The target is a DUF501 domain-containing protein from Halobacteroidaceae.

Target sequence: MKCTKRDLEILEKQLGRKPRNVVEIATRCKNTNPQVIVTSPILEKKDSVGIFPTTFWLACPELNYRISKLESKGLVQEIQDEILSDEELSRQLEEAHKNYANYRLNLVDKDRLEELKSNNYGQYKVLKDSGVGGILEFDGIKCLHTHYAHYLVDKINPVGKKVDELLVEEYGTTEIEECCVDCSSSEED

Starting nanobody, numbered sequentially rather than by an antibody scheme: EVQLVESGGGVVQPGGSLRLSCAASGFTFSRYQMSWVRQAPGKGPEWVSSIGPRGRSTLYADSVKGRFTISRDNSKNTLYLQMNSLRPEDTALYYCARDQGFYVNLFGDDYSGHSSQGTLVTVSS

This is the structural model for those sequences.
């Protein structure tokens, strides 16, 4: 979904700062606000380039809050241990990392990617070969926010699926009913 | 509370070696990949190297590949950077970070957002 000027204004309120790397809106909540955004893996700077391997960002403040509470309970370790003890879940996690890496790589212009391959091979390798959120070892996980954002887009992330189940168990739903910004101010556009 | 404390910096002549350490506390170190970042005087932060949670995968910036080696000891919650064949352009403040990436990328912030002080490496004759 194309990211509009209004979407950027809402994102600034959701995030507390103006985002720079937004490519598009991947998912929206019931109030039509950005829920998951797609970010560019490359940030152009005056004299250099930054590489940002985190492609899907969870923008919804209430979902971020709820997931942060799960992390404070130590559930990252519990989820990782559960996945590592199960061959099928481990396979699904590796596939999720590969899916994520492929999506990120396809956001990069081919000429730019070839330039990186030639001139900055370490950065090229991160873009090509790292998984969810830039993780290097595909039997591991990043923070739950990143995995859940991927899950909301493509439903193949087993960590994200577990987070979804835990959110339903704790809150009865993953849908956020309250508008995170003033929804009544948006008549034009 | 997450704490990262760097040490091992100092003054060394070109061609010399140093080994940096980063002591981690306040989180489960073995669950996170880690990175070294450096900031030269008057320049923005520059990513140097990353290592996976188990130490099995490593990546390096082209400017340090073949000269620097990142490693970790999960039993001691410690990250290392072995720096060999040092050059004057390696002069910088070095610090470690958990590789959390996206928040910084989204706002364009450099990697320097951690609360650590870093360790200074000076390469000069």
């Amino acid at each position: 979904m194309k990211c509009t000027k209004r979407d950027l204004e809402i994102l600034e309120k959701q995030l507390g700062r103006k985002p720079r790397n937004v490519v598009e809106i991947a998912t929206r909540c019931k109030n039509t606000n950005p829920q998951v955004i797609v970010t560019s893996p490359i940030l152009e700077k005056k004299d250099s380039v930054g590489i940002f391997p985190t492609t899907f960002w969870l923008a919804c403040p209430e979902l971020n809050y709820r997931i942060s509470k799960l992390e404070s309970k130590g559930l990252v370790q519990e989820i990782q241990d559960e996945i590592l003890s199960d061959e099928e879940l481990s396979r699904q996690l590796e596939e999720a990392h590969k899916n994520y890496a492929n999506y990120r790589l396809n956001l990069v212009d081919k000429d730019r990617l070839e330039e990186l391959k030639s001139n900055n091979y370490g950065q090229y390798k991160v873009l090509k070969d790292s998984g969810v959120g830039g993780i290097l070892e595909f039997d591991g996980i990043k923070c739950l926010h990143t995995h859940y954002a991927h899950y909301l887009v493509d439903k193949i992330n087993p960590v994200g699926k577990k987070v979804d189940e835990l959110l339903v168990e704790e809150y009865g739903t993953t849908e956020i009913e309250e508008c995170c910004v003033d929804c009544s101010s948006s008549e034009e556009d | 509370e997450v704490q990262l404390v760097e040490s091992g910096g100092g003054v060394v002549q070109p061609g010399g070696s140093l080994r940096l350490s980063c002591a981690a506390s306040g989180f489960t170190f073995s669950r996170y990949q880690m990175s070294w970042v450096r900031q030269a005087p008057g320049k923005g932060p520059e990513w140097v190297s990353s290592i996976g949670p188990r130490g099995r995968s490593t990546l390096y910036a082209d400017s340090v590949k073949g000269r620097f080696t990142i490693s970790r000891d999960n039993s001691k919650n410690t990250l290392y950077l072995q720096m060999n064949s040092l050059r004057p352009e390696d002069t910088a403040l070095y610090y470690c970070a958990r590789d959390q990436g996206f928040y910084v990328n989204l706002f364009g912030d450099d990697y320097s957002g951690h609360s650590s002080q870093g360790t200074l490496v000076t390469v000069s004759s």

All structures and effects on binding are computed predictions, presumably reasonable but never measured.

## Step 1: G52K+D110F

The predicted effect of G52K+D110F is negative. The edits add a long cationic side chain to the binder's CDR2 loop and replace a CDR3 acid with an aromatic ring. Neither this variant nor the starting design docks reliably, so contacts cannot explain the result.

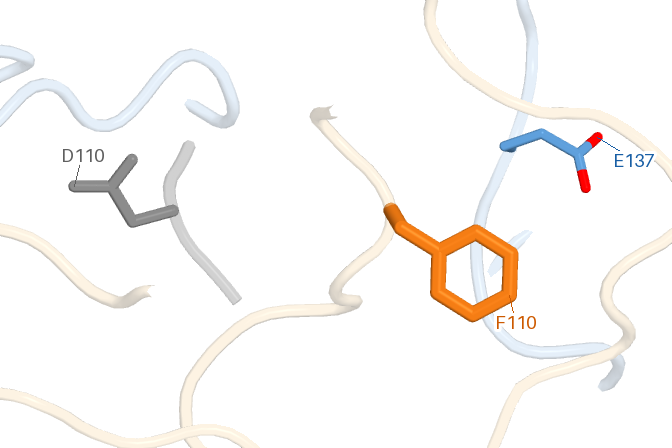
D110F near target Glu137, with the old binder overlaid on the new pose (old side chain gray, new orange, target blue). Each close-up shows one of several predicted models, with close polar atoms joined by dashes; only those that persist from model to model count as bonds in the text.

## Step 2: R54S+R56G

With R54S+R56G, the modelled interface deteriorates. CDR2 loses two positive charges, which may matter, but the binder's placement remains uncertain.

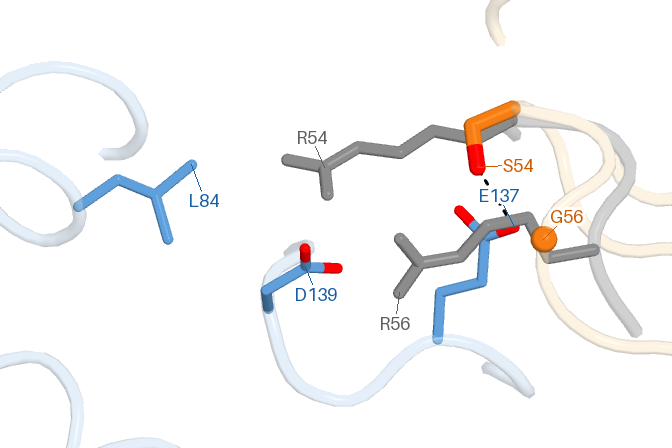
R54S+R56G near target Leu84, Glu137 and Asp139.

## Step 3: R31K+L106P

R31K+L106P has a negative predicted effect. It preserves a charge in CDR1 and constrains the CDR3 backbone, but neither edit can be blamed individually, and no dependable pose emerges.

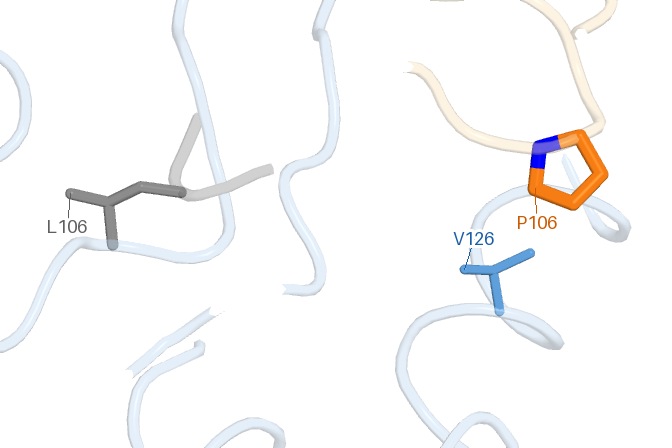
L106P near target Val126, with the old binder overlaid on the new pose.

## Step 4: I51L+F107Y

The modelled interface deteriorates under I51L+F107Y. These conservative edits move a branch point at the base of CDR2 and add a hydroxyl in CDR3. Docking is too uncertain to suggest a cause.

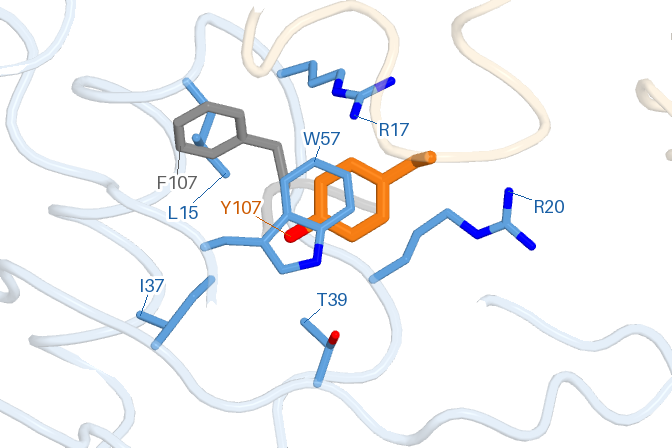
F107Y near target Leu15, Arg20 and Trp57, with the old binder overlaid on the new pose.

## Step 5: R31N+D110Y

For R31N+D110Y, the predicted effect is roughly neutral. Replacing two opposite charges with uncharged polar groups leaves the pose unresolved, and the starting sequence remains the best design so far.

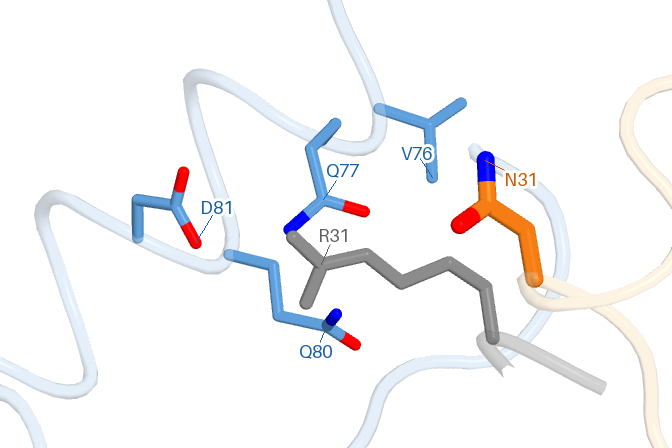
R31N near target Val76, Gln77, Gln80 and Asp81.

## Step 6: Q100L+F102I

Q100L+F102I improves the modelled interface, and both edits are carried forward. The binder now adopts a defined pose, with Leu100 in CDR3 resting against target Val126 and Gly134, while its Ile102 has no consistent partner. Leucine plausibly suits this nonpolar patch better than glutamine, although the two edits are not tested separately.

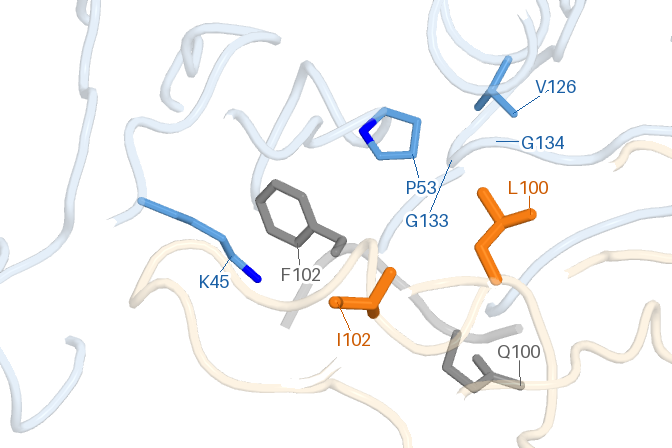
Q100L+F102I near target Pro53, Val126 and Gly134, with the old binder overlaid on the new pose.

## Step 7: Q33N

The predicted effect of Q33N is positive, and the edit is kept. Both amides at this CDR1 position hydrogen-bond to the backbone of target Gly134 and Leu136. Asparagine gives up contact with target Ile135, which binder Pro53 picks up, while binder Arg31 and Tyr32 reach target Lys142. Further away, binder Asp62 leaves target Tyr121. The shorter side chain may let neighbouring residues settle closer while preserving the hydrogen bonds.

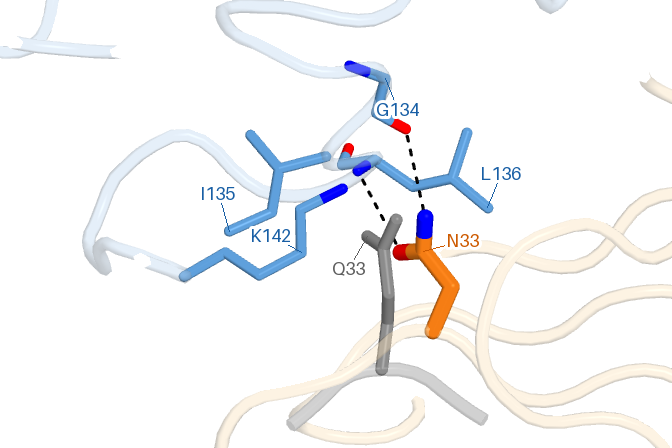
Q33N near target Gly134, Ile135, Leu136 and Lys142.

## Step 8: G52D

With G52D, the modelled interface deteriorates sharply. Binder Gly52 only grazes target Leu136 and Glu137, yet the variant no longer docks reliably. There is probably little room for a side chain here, and a carboxylate may also repel that glutamate.

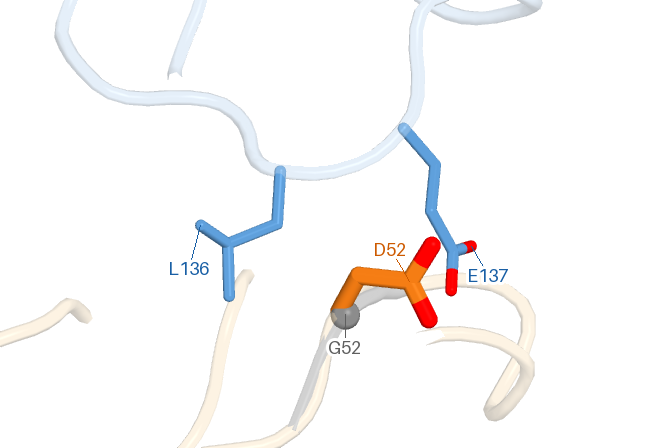
G52D overlaid on the earlier pose, near target Leu136 and Glu137.

## Step 9: R31K

R31K alone has a strongly negative predicted effect. Binder Arg31 lies against target Val76, Ile141 and Lys142 and hydrogen-bonds to Gln77. Lysine retains the Val76 and Gln77 contacts but loses the others, suggesting that charge alone cannot replace arginine's reach and flat guanidinium group.

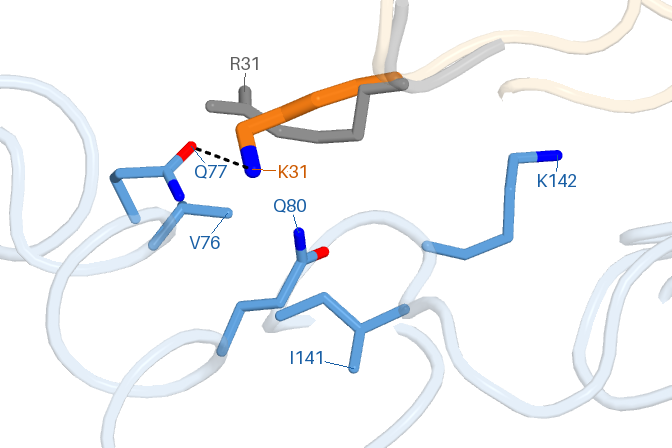
R31K near target Val76, Gln77, Ile141 and Lys142.

## Step 10: R56H+N105H

Under R56H+N105H, the modelled interface deteriorates markedly. Binder His56 keeps the backbone hydrogen bond to target Glu137 but, being shorter and mostly uncharged, lacks arginine's salt bridge to Asp139. Binder position 105 loses a glancing contact with target Phe52. Hydrogen bonds from binder Gly55 and Leu106 to target Glu137 and Arg20, respectively, also disappear, so both loops appear disturbed.

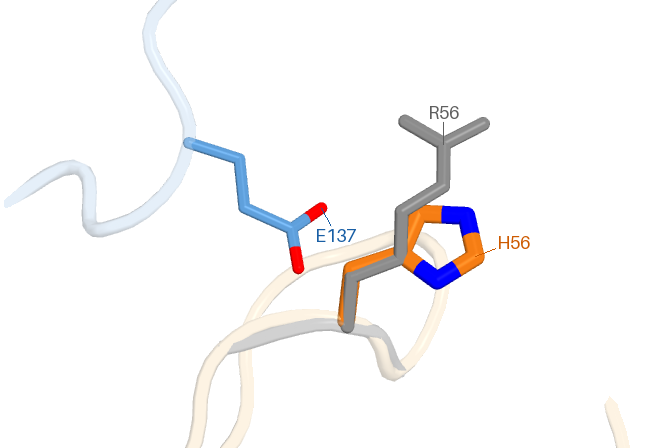
R56H near target Glu137, with the old binder overlaid on the new pose.

## Step 11: L59Y+L106P

L59Y+L106P improves the modelled interface greatly and gives the new best design so far. On the strand following CDR2, binder Tyr59 retains leucine's contacts with target Lys125 and Leu136, adds Val126 and hydrogen-bonds to Asp129. In the binder's framework, Trp47 now meets target Gln123 and Val126, and Asp62 bonds to the backbone of target Tyr121.

Binder Pro106 stays on the hydrophobic patch of target Ile37, Phe52 and Trp57 and gains Thr39, but gives up Leu15, Pro19 and a backbone hydrogen bond with Arg20. Proline has no amide hydrogen to donate, though its rigidity may compensate. This step alone does not separate the two contributions.

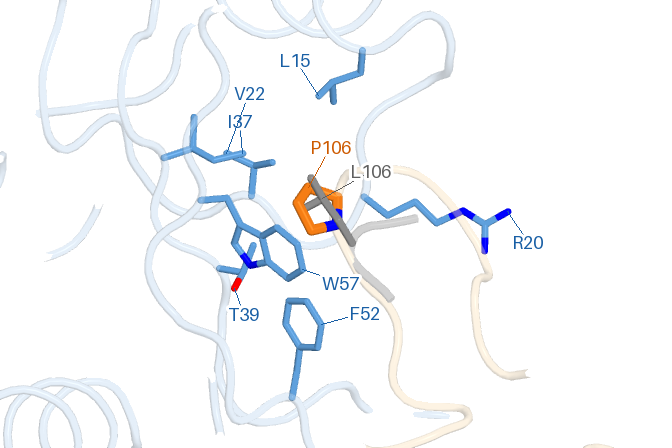
L106P near target Arg20, Ile37, Thr39, Phe52 and Trp57.

## Step 12: Y59R

The predicted effect of Y59R is negative. Binder Arg59 forms a salt bridge with target Asp129 and still touches Val126, but loses Lys125 and Leu136. The broad packing of the tyrosine ring seems worth more than the added charge pair.

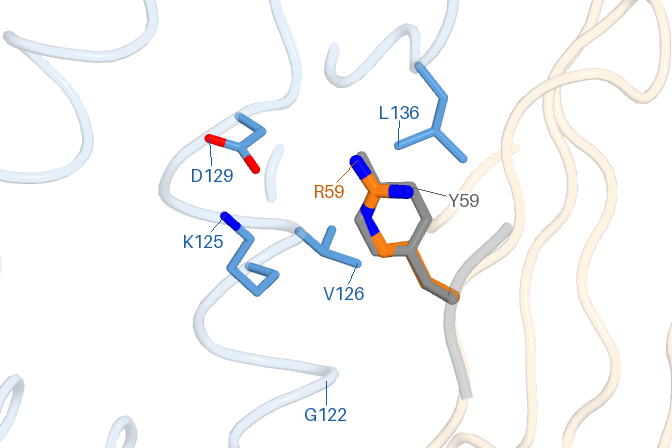
Y59R near target Lys125, Val126, Asp129 and Leu136.

## Step 13: R54Y+Y59L

With R54Y+Y59L, the modelled interface deteriorates severely. Binder Tyr54 trades a salt bridge with target Asp139 for packing along that loop and a hydrogen bond to target Gln80. Binder Leu59 loses target Val126 and Asp129, and the binder's Trp47 contacts with target Gln123 and Val126 lapse too. Either edit could account for the decline.

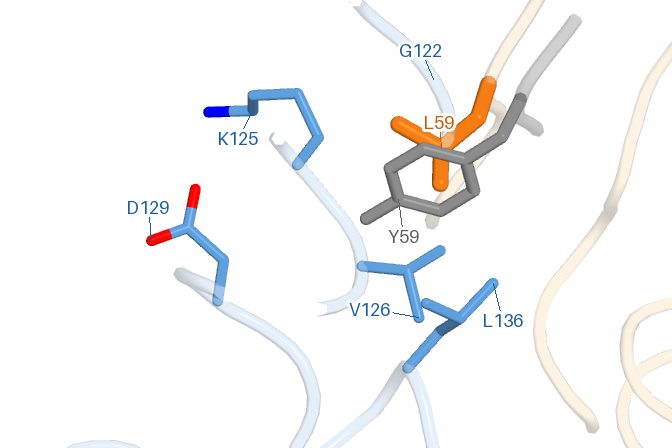
Y59L near target Lys125, Val126, Asp129 and Leu136.

## Step 14: R31K+Y59L

R31K+Y59L has a large negative predicted effect. It removes both the arginine beside target Val76 and the tyrosine bonded to target Asp129, and the pose becomes uncertain. Since R31K is already unfavourable alone, the cost of Y59L cannot be judged.

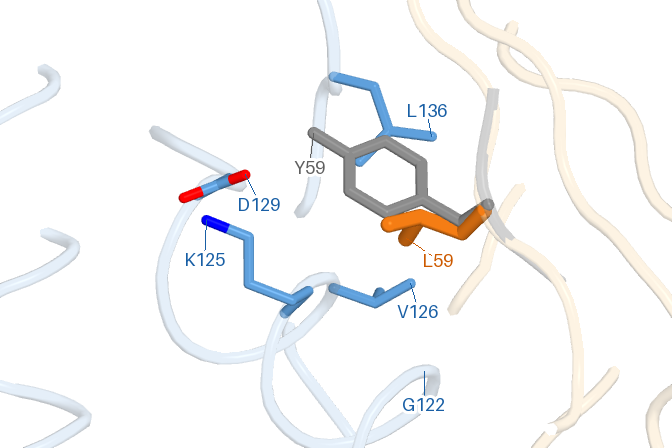
Y59L overlaid on the earlier pose, near target Val126 and Asp129.

## Step 15: Y59R+Y103L

The modelled interface deteriorates greatly with Y59R+Y103L. Binder Arg59 behaves as in step 12. In CDR3, Leu103 keeps target Ile51 and Phe52 and gains target Pro53, but loses tyrosine's contact with Gly50 and hydrogen bond to Gln123. The decline exceeds that of Y59R alone, suggesting that the ring or hydroxyl of binder Tyr103 contributes.

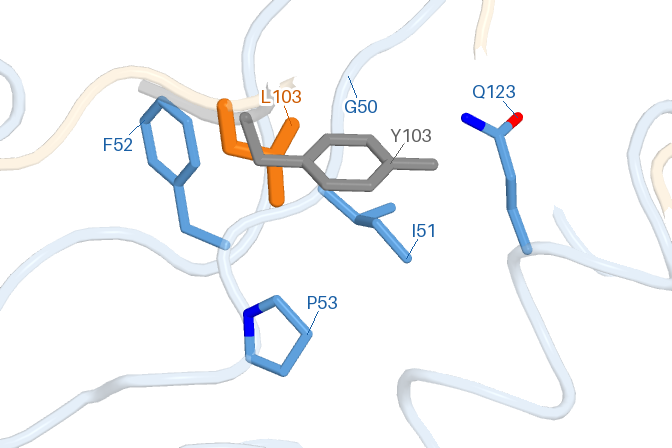
Y103L near target Gly50, Ile51, Phe52, Pro53 and Gln123.

## Step 16: V104H

V104H leaves the modelled interface about as good as before and is not kept. This CDR3 residue stays against target Arg20 and exchanges Leu43 for Phe52, while binder Phe107 gains target Leu58 and Ala59. The gains and losses apparently balance.

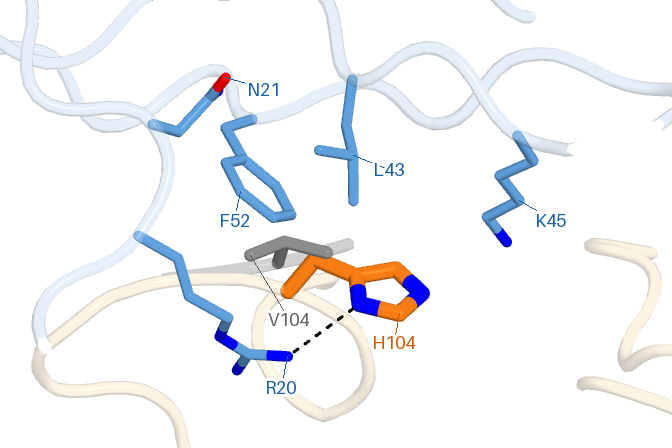
V104H near target Arg20, Leu43 and Phe52.

## Step 17: G52H+P53F

For G52H+P53F, the predicted effect is strongly negative. Before the edits, binder Gly52 and Pro53 fit against the target stretch from Ile135 to Glu137; afterwards, no reliable pose remains. Two bulky rings probably crowd this turn, and losing proline may alter its shape.

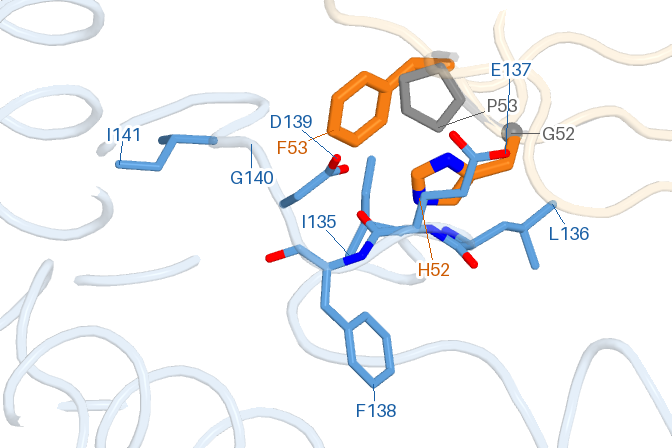
G52H+P53F overlaid on the earlier pose, near target Ile135 to Ile141.

## Step 18: G52L+Y59L

Under G52L+Y59L, the modelled interface deteriorates steeply. The binder gains bulk beside target Leu136 and Glu137, lacks the hydroxyl that reached Asp129, and cannot be placed with confidence. Crowding at binder position 52 again fits, although Y59L may share the responsibility.

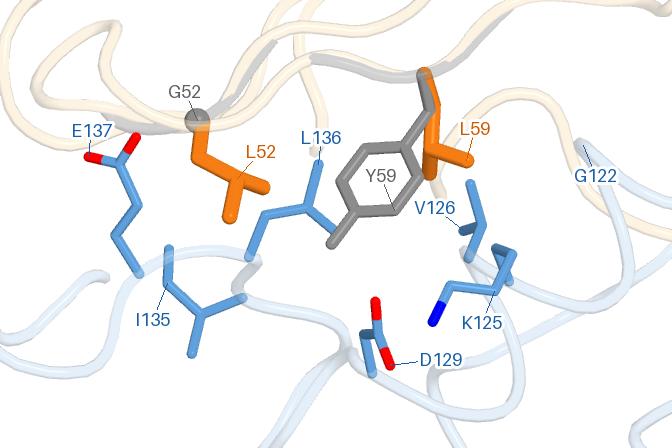
G52L+Y59L overlaid on the earlier pose, near target Asp129, Leu136 and Glu137.

## What the predictions favor

The best design overall comes from step 11 and carries Q33N+L59Y+Q100L+F102I+L106P. Its interface is confidently modelled and predicted to be far better than that of the starting design.

Final sequence: EVQLVESGGGVVQPGGSLRLSCAASGFTFSRYNMSWVRQAPGKGPEWVSSIGPRGRSTYYADSVKGRFTISRDNSKNTLYLQMNSLRPEDTALYYCARDLGIYVNPFGDDYSGHSSQGTLVTVSS

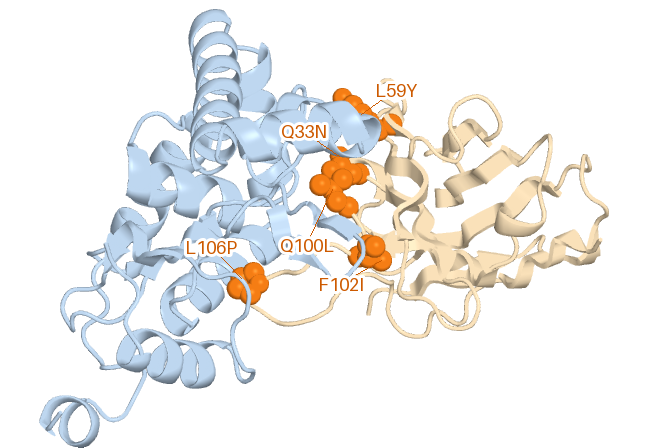
The final complex, with the target pale blue, the binder pale orange and the changed side chains as orange spheres.

The predictions favor a close fit around the target loop from Gly134 to Lys142. On the binder, this means a short amide at position 33 to bond with the target backbone, glycine at 52, and arginines at 54 and 56 to pair with target Asp139, while the CDR2 backbone holds target Glu137. Arginine is preferred to lysine at binder position 31.

Against the target helix spanning Gln123 to Asp129, binder tyrosines at 59 and 103 combine packing with hydrogen bonds, and Leu100 adds nonpolar contact. Binder Pro106 and Phe107 cover the hydrophobic patch around target Trp57, though their individual contributions are untested, and position 104 accepts either valine or histidine.

The predictions argue against adding a side chain at binder position 52, removing the CDR2 arginines, or replacing either tyrosine with a residue that supplies only part of its packing and hydrogen bonding.